User: The target is an enamine/imine deaminase from Alphaproteobacteria.

Target sequence: MSDITRIATGQRMSQAVVHGSTIYLAGQVGTPGTSVTEQTQEILDKVDSLLEQTGSDKTRILSATIWMASMDDFADMNAVWDAWVPEGHAPARATGESALATPKHLVEVIIIAAKA

Starting minibinder sequence: QSLLERLREEALEGVARRFEMRTGIELSPEELARYAEVVPKAGVNEKGREYTVFKVVVRFQGFRYLFYNVVFV

Folding the sequences together gives this model.
């Protein structure tokens, strides 16, 4: 038996994969067509849930990669992010512009975290 | 109705949707408000847009749920 655990495994992907003490989340997206604020809020709720299911929490995030459909939305996304991030536990974060799965997806967040 | 009260109502609409997505439980914003403690905090983003962050703690059926909801002015 491998030391790999998978959460919510579908045909194409798992929502989370744990190997040793490291957690890899699938890229998280929100409801397409809602505002970047609403999509970011939904994404971070999903991140919280997946981290909880894998024995972790947002104080243990190592890396966060954020893809924005447009950097015009950067400040609005950051308002949500800054409210959510625990003081003193900001992850190594990178943000850039990228086409997402559909034109109505505005933000995607990719998390790597440490298991508790 | 004050501006803060309108922003609070908007926040609770958003939280009700997110609560349903997380739990599968459908509550109207008015029903949700009966179980929620809501604390506002003003903010301004890098572009100078004013917003309010609502910290919303929902206590429902013995469970505690925390939401941060950003509403732009």

All structures and binding effects discussed here come from computation and are not experimental results. What does the binder mutation E46R do?

Model: The predicted effect is strongly negative. In a binder loop, E46 rests against target A75 and hydrogen bonds to target N78. With arginine, the mutant cannot be placed reliably on the target, perhaps because the longer, positive side chain fits that spot poorly. The parent sequence stays.

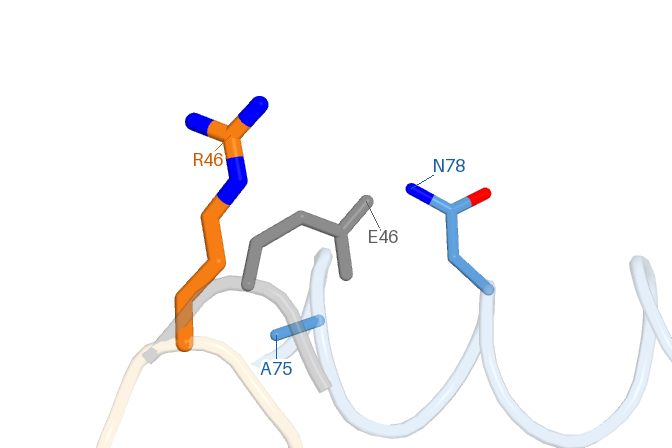
E46R beside target A75 and N78, with the old side chain in gray, the new one in orange and target residues in blue. Throughout, dashed lines are the polar contacts of just the one model drawn; the text follows the consensus of the predictions, so the two can differ.

User: What about F72Y, on the binder's third strand?

Model: Predicted affinity rises. Phenylalanine only leans on target D76, whereas tyrosine keeps that contact and adds a hydrogen bond to it. The hydroxyl apparently outweighs a lost contact between binder V70 and target A79. This mutant becomes the parent sequence.

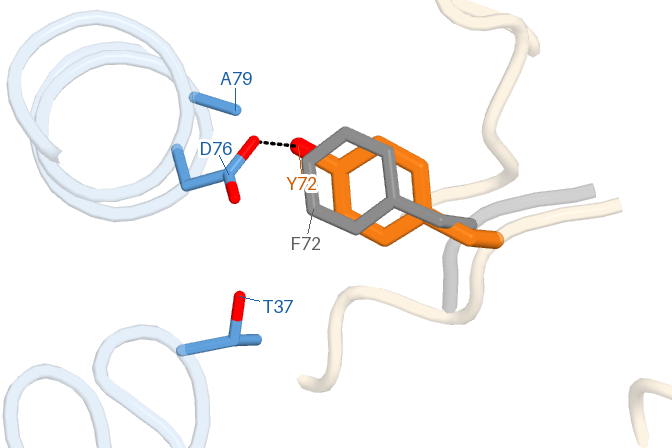
F72Y with target T37, D76 and A79.

User: And N45K, F67Y and Y72W together?

Model: The calculation heavily disfavors them, so they are dropped. In the parent sequence, binder N45 touches target A75, binder N45 and Y72 both hydrogen bond to target D76, and binder F67 lies against target D45. Disturbing the bonds to D76 could be costly, but the mutant's position is too uncertain to tell.

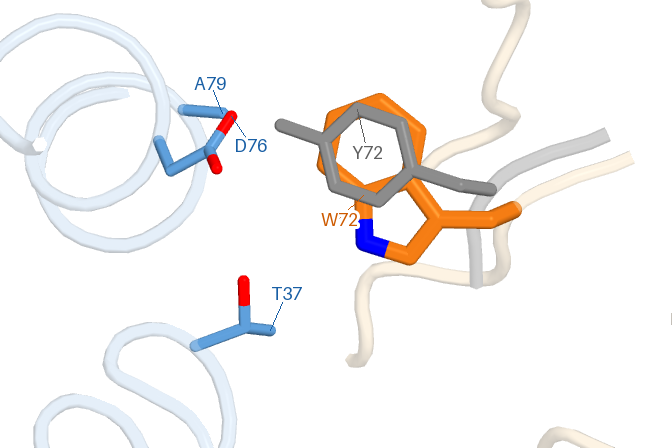
Y72W with target T37, D76 and A79.

User: How does R18K, in the first helix, fare?

Model: It is predicted to weaken binding sharply and is not kept. Binder R18 lies along target Q41 and forms a salt bridge with target D45. Lysine retains the charge, yet no dependable binding mode emerges, suggesting that arginine's reach or its broad guanidinium group matters here.

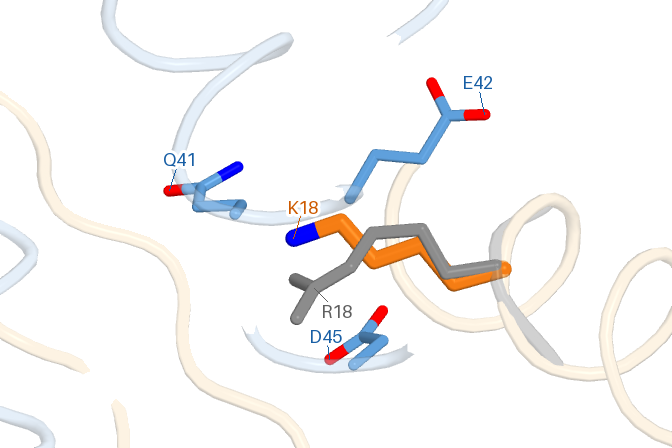
R18K, overlaid on the parent's pose, with target Q41, E42 and D45.

User: What happens with Y51L, Y68N and V70I?

Model: Predicted affinity falls steeply, and the parent sequence stands. These strand residues cover a largely nonpolar target patch: Y51 meets A79, Y68 meets A83 and W84, and V70 meets T37 and V80. The mutant has no well-defined placement. Removing two aromatic rings may be responsible, though the mutations are not separated.

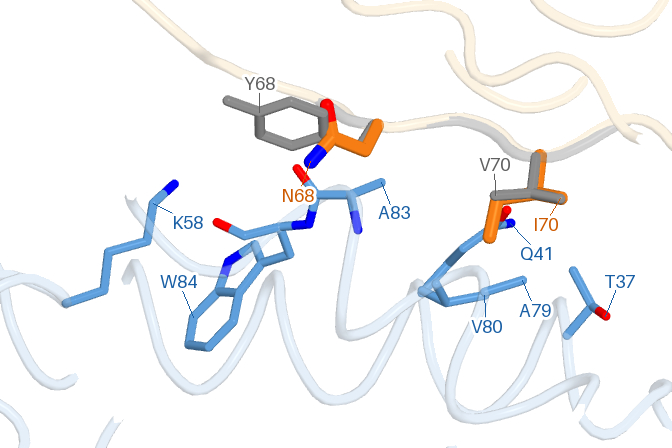
Y68N and V70I, overlaid on the parent's pose, with target T37, Q41, K58, A79, V80, A83 and W84.

User: And R17S, V53L and V70M?

Model: The predicted effect is negative, so none carries forward. Serine gives up binder R17's salt bridge to target E38, while L53 touches target A83 just as valine does. M70 trades target T37 for A79, binder Y72 picks up T37, and binder N45 and Y51 slip off target A75 and A79. The lost bridge and rearranged packing could both contribute.

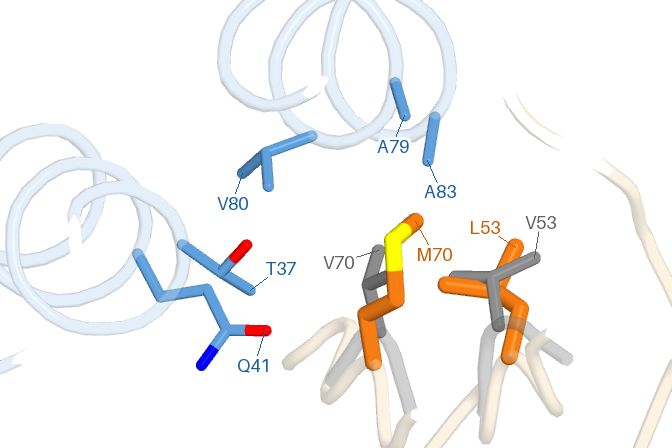
V70M and V53L with target T37, Q41, A79, V80 and A83.

User: What do R18E, E46R and F67K do?

Model: They are strongly disfavored by the calculation and discarded, with no credible complex to inspect. R18E swaps a salt bridge to target D45 for likely repulsion, and F67K removes the ring lying against that same aspartate. E46R, already damaging alone in the predictions, replaces a hydrogen-bond partner of target N78.

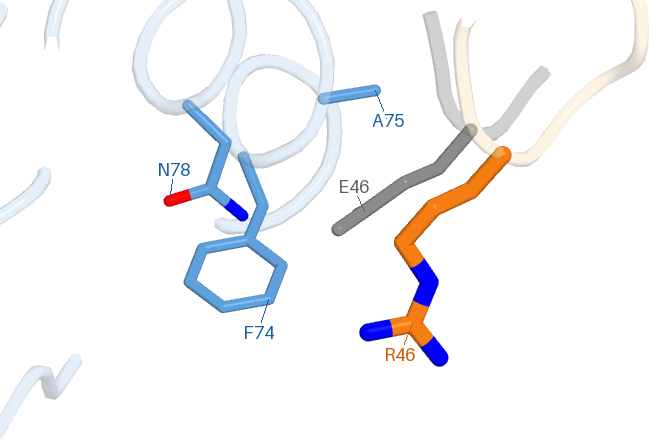
E46R, overlaid on the parent's pose, with target F74, A75 and N78.

User: What about V70I by itself?

Model: This mutation is predicted to strengthen binding and joins the parent sequence. Isoleucine preserves valine's contacts with target T37 and V80 and the backbone hydrogen bond to target Q41, and it also reaches target A79. The extra carbon probably fills spare room, which suggests that the earlier triple mutant suffered from Y51L, Y68N or both.

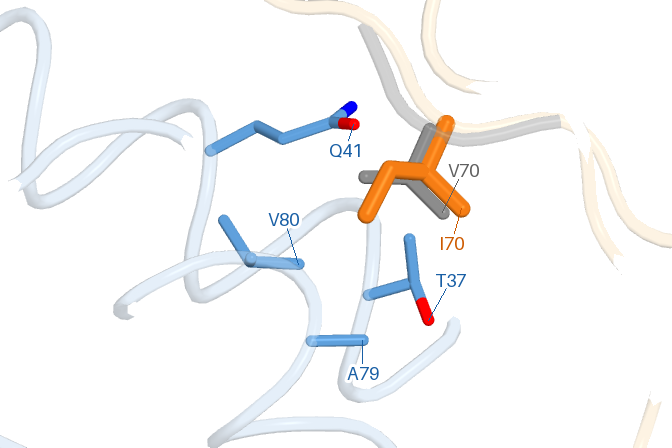
V70I with target T37, Q41, A79 and V80.

User: How about E20R, M21R and N69H?

Model: The calculation favors this mutant, making it the new parent sequence. Binder M21 simply rests on target E42, whereas R21 also forms a salt bridge with it. Position 20 has no lasting target contact either way, position 69 still only grazes target Q41, and binder E46 regains target A75. The bridge is a plausible cause, as is added positive charge near an acidic surface, but neither is isolated.

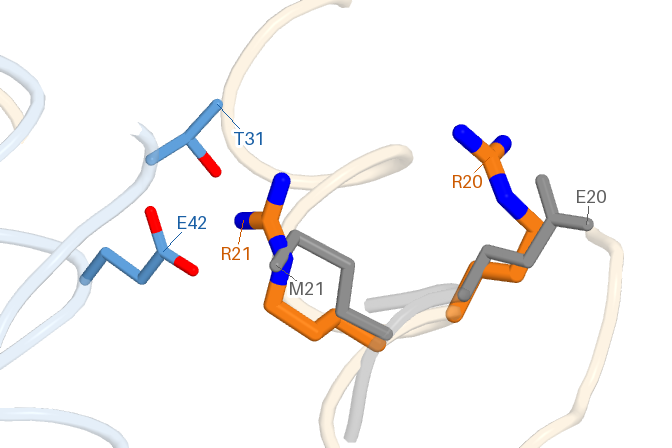
M21R and E20R with target T31 and E42.

User: Does E46D make a difference?

Model: Predicted affinity is essentially unchanged, so E46 stays. Aspartate keeps the contact with target A75 and the hydrogen bond to target N78. It no longer sits close to the like charge of target D82, but it also loses packing against N78, and these effects may cancel.

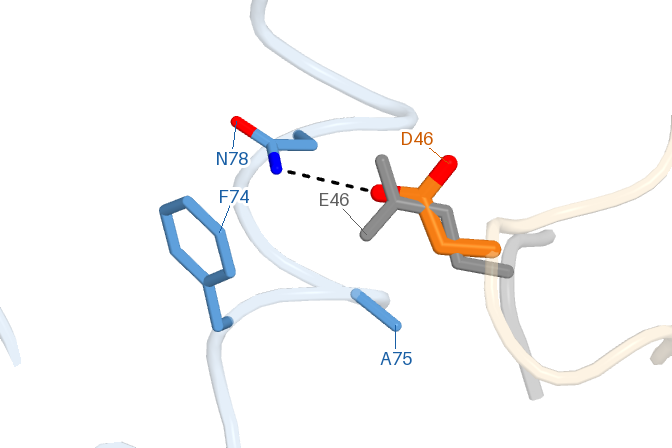
E46D with target F74, A75 and N78.

User: And R21K?

Model: The predicted effect is neutral, and the parent sequence keeps arginine. Lysine maintains the salt bridge to target E42, exchanging the packing there for a hydrogen bond to target T31. Unlike binder position 18, this site seems to accept either positive side chain.

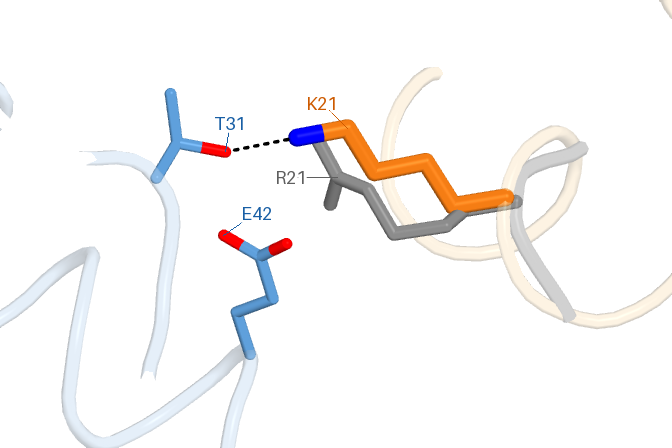
R21K with target T31 and E42.

User: What comes of N45T, L66V and Y68W?

Model: Predicted affinity rises, and all three enter the parent sequence. Binder Y68 at this point touches only target A83, while the larger tryptophan spans A83 and W84. Binder T45 keeps target A75 but loses the hydrogen bond to target D76, and position 66 stays off the interface. Binder Y72 moves its hydrogen bond from D76 to target T37, and binder E46 leaves A75. Broader nonpolar coverage may explain the gain, though the credit cannot be assigned to one mutation.

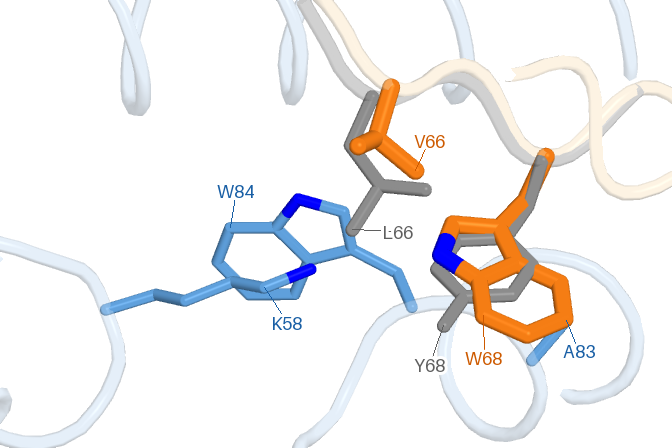
Y68W and L66V with target K58, A83 and W84.

User: What about R22H, F67V and I70L?

Model: Together they are predicted to weaken binding and are set aside. Binder R22 lies on target S49 and forms a salt bridge with target E52, and histidine does neither. V67 hardly reaches target D45, L70 loses target T37, and binder R21's bridge to target E42 disappears. A new contact between binder V53 and target A83 apparently cannot compensate.

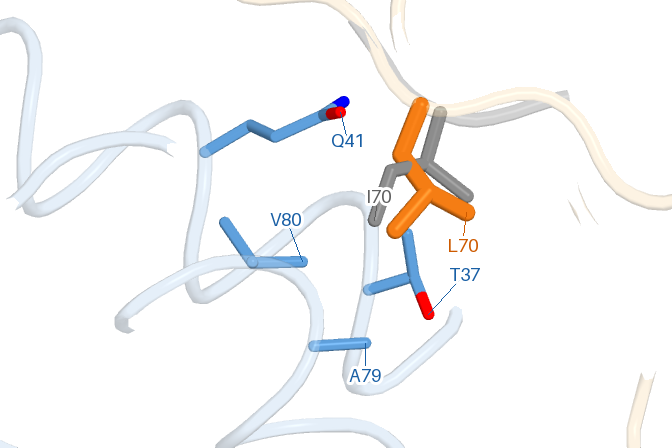
I70L with target T37, Q41, A79 and V80.

User: And R49E, Y51F and F67I?

Model: The predicted effect is large and negative, leaving the parent sequence in place. Binder R49 forms a salt bridge with target D76, which glutamate would probably repel. The other mutations alter the side chains resting on target A79 and D45. Charge reversal is the likeliest culprit, but the mutant's placement is too doubtful to confirm it.

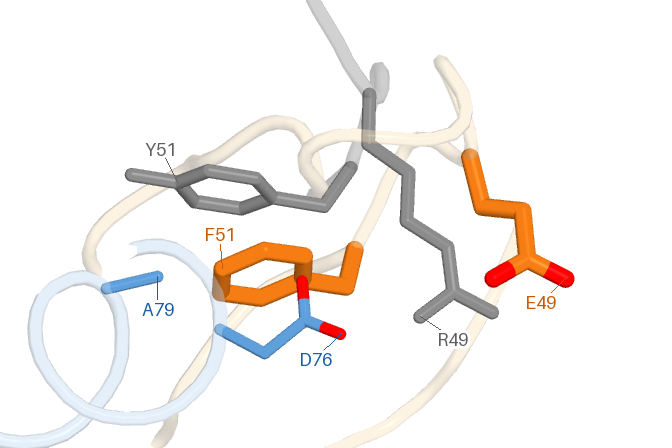
Y51F and R49E with target D76 and A79.

User: How do R22K, E46S and Y72E fare?

Model: Predicted affinity drops sharply, and they are not retained. They replace the binder's partners for target E52, N78 and T37, respectively, and Y72E brings a negative charge near target D76. No convincing pose results, so whether lysine alone could serve at binder position 22 remains open.

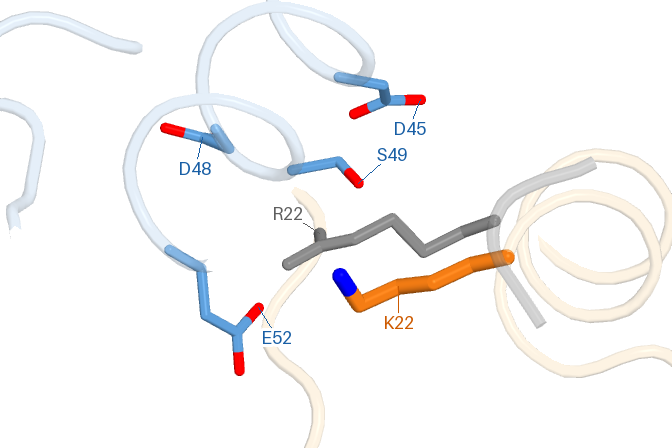
R22K with target D45, D48, S49 and E52.

User: What does R22D do alone?

Model: The calculation strongly disfavors it, so R22 stays. Aspartate cannot replace the salt bridge to target E52, and it puts a negative charge near target D45, D48 and E52. Repulsion may be why the model finds no trustworthy arrangement.

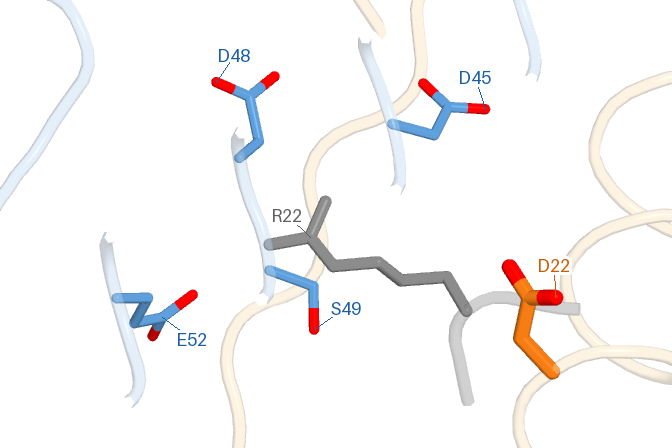
R22D with target D45, D48, S49 and E52.

User: What about E46S, W68Y and H69E?

Model: This mutant is predicted to weaken binding greatly and is dropped, with its placement unresolved. Serine may be too short to reach target N78, tyrosine offers less surface to target A83 and W84, and H69E adds an acid beside target Q41. Earlier parents tolerate Y68, so suspicion falls more on the other two mutations.

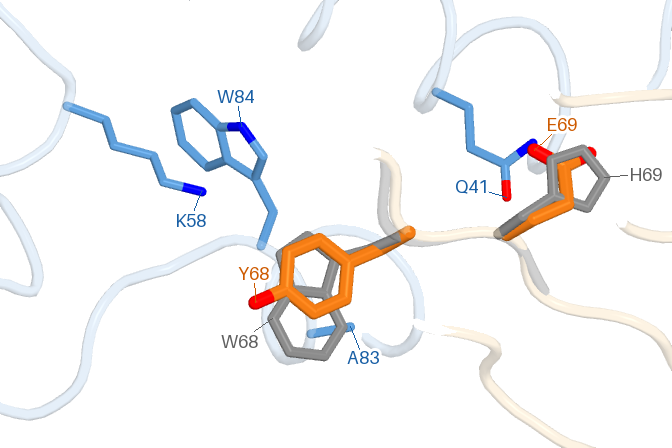
W68Y and H69E, overlaid on the parent's pose, with target Q41, K58, A83 and W84.

User: And R22N?

Model: Predicted affinity falls, though less than with aspartate, and the parent sequence is kept. Asparagine loses target S49 and E52 and settles against target D45, which binder F67 no longer touches. The comparison suggests that losing arginine's contacts is costly and that a negative charge adds a further penalty.

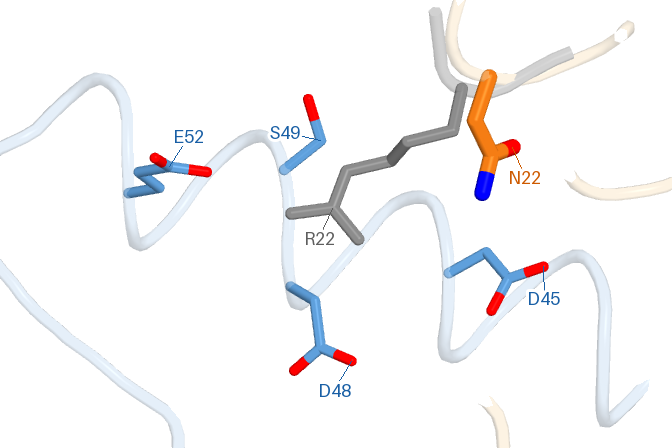
R22N with target D45, D48, S49 and E52.

User: Which design is best overall?

Model: It is the one carrying E20R, M21R, N45T, L66V, Y68W, N69H, V70I and F72Y. Its predicted binding is much stronger than the starting design's, and its interface is modelled with confidence.

Final sequence: QSLLERLREEALEGVARRFRRRTGIELSPEELARYAEVVPKAGVTEKGREYTVFKVVVRFQGFRYVFWHIVYV

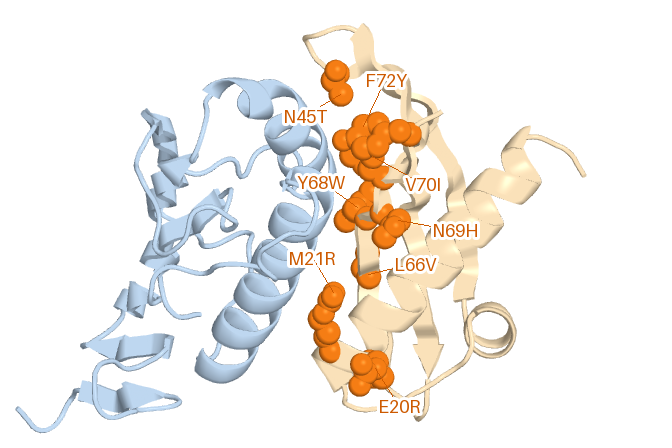
The whole final complex, with the target in pale blue, the binder in pale orange and side chains that differ from the start as orange spheres.

User: What does this target want from a binder?

Model: The predictions favor positive side chains facing its acidic helices: binder R18 for target D45, R22 for target E52, R49 for target D76, and arginine or lysine at binder position 21 for target E42.

They also favor close packing from the binder's strands, with I70 against target T37, A79 and V80, W68 over A83 and W84, Y51 on A79 and F67 on D45. The support for those three rings comes only from combined mutations. For hydrogen bonds, the calculation likes tyrosine at binder position 72, reaching target T37 or D76, and glutamate or aspartate at 46, reaching target N78. Binder T45 and K47 rest on target A75, with K47 also bonding to the backbone of target D72.

The predictions argue against lysine at binder position 18, arginine at 46, and asparagine or especially aspartate at 22. Less certainly, they discourage acids at 18, 49 and 72, serine at 46, and leucine or methionine at 70.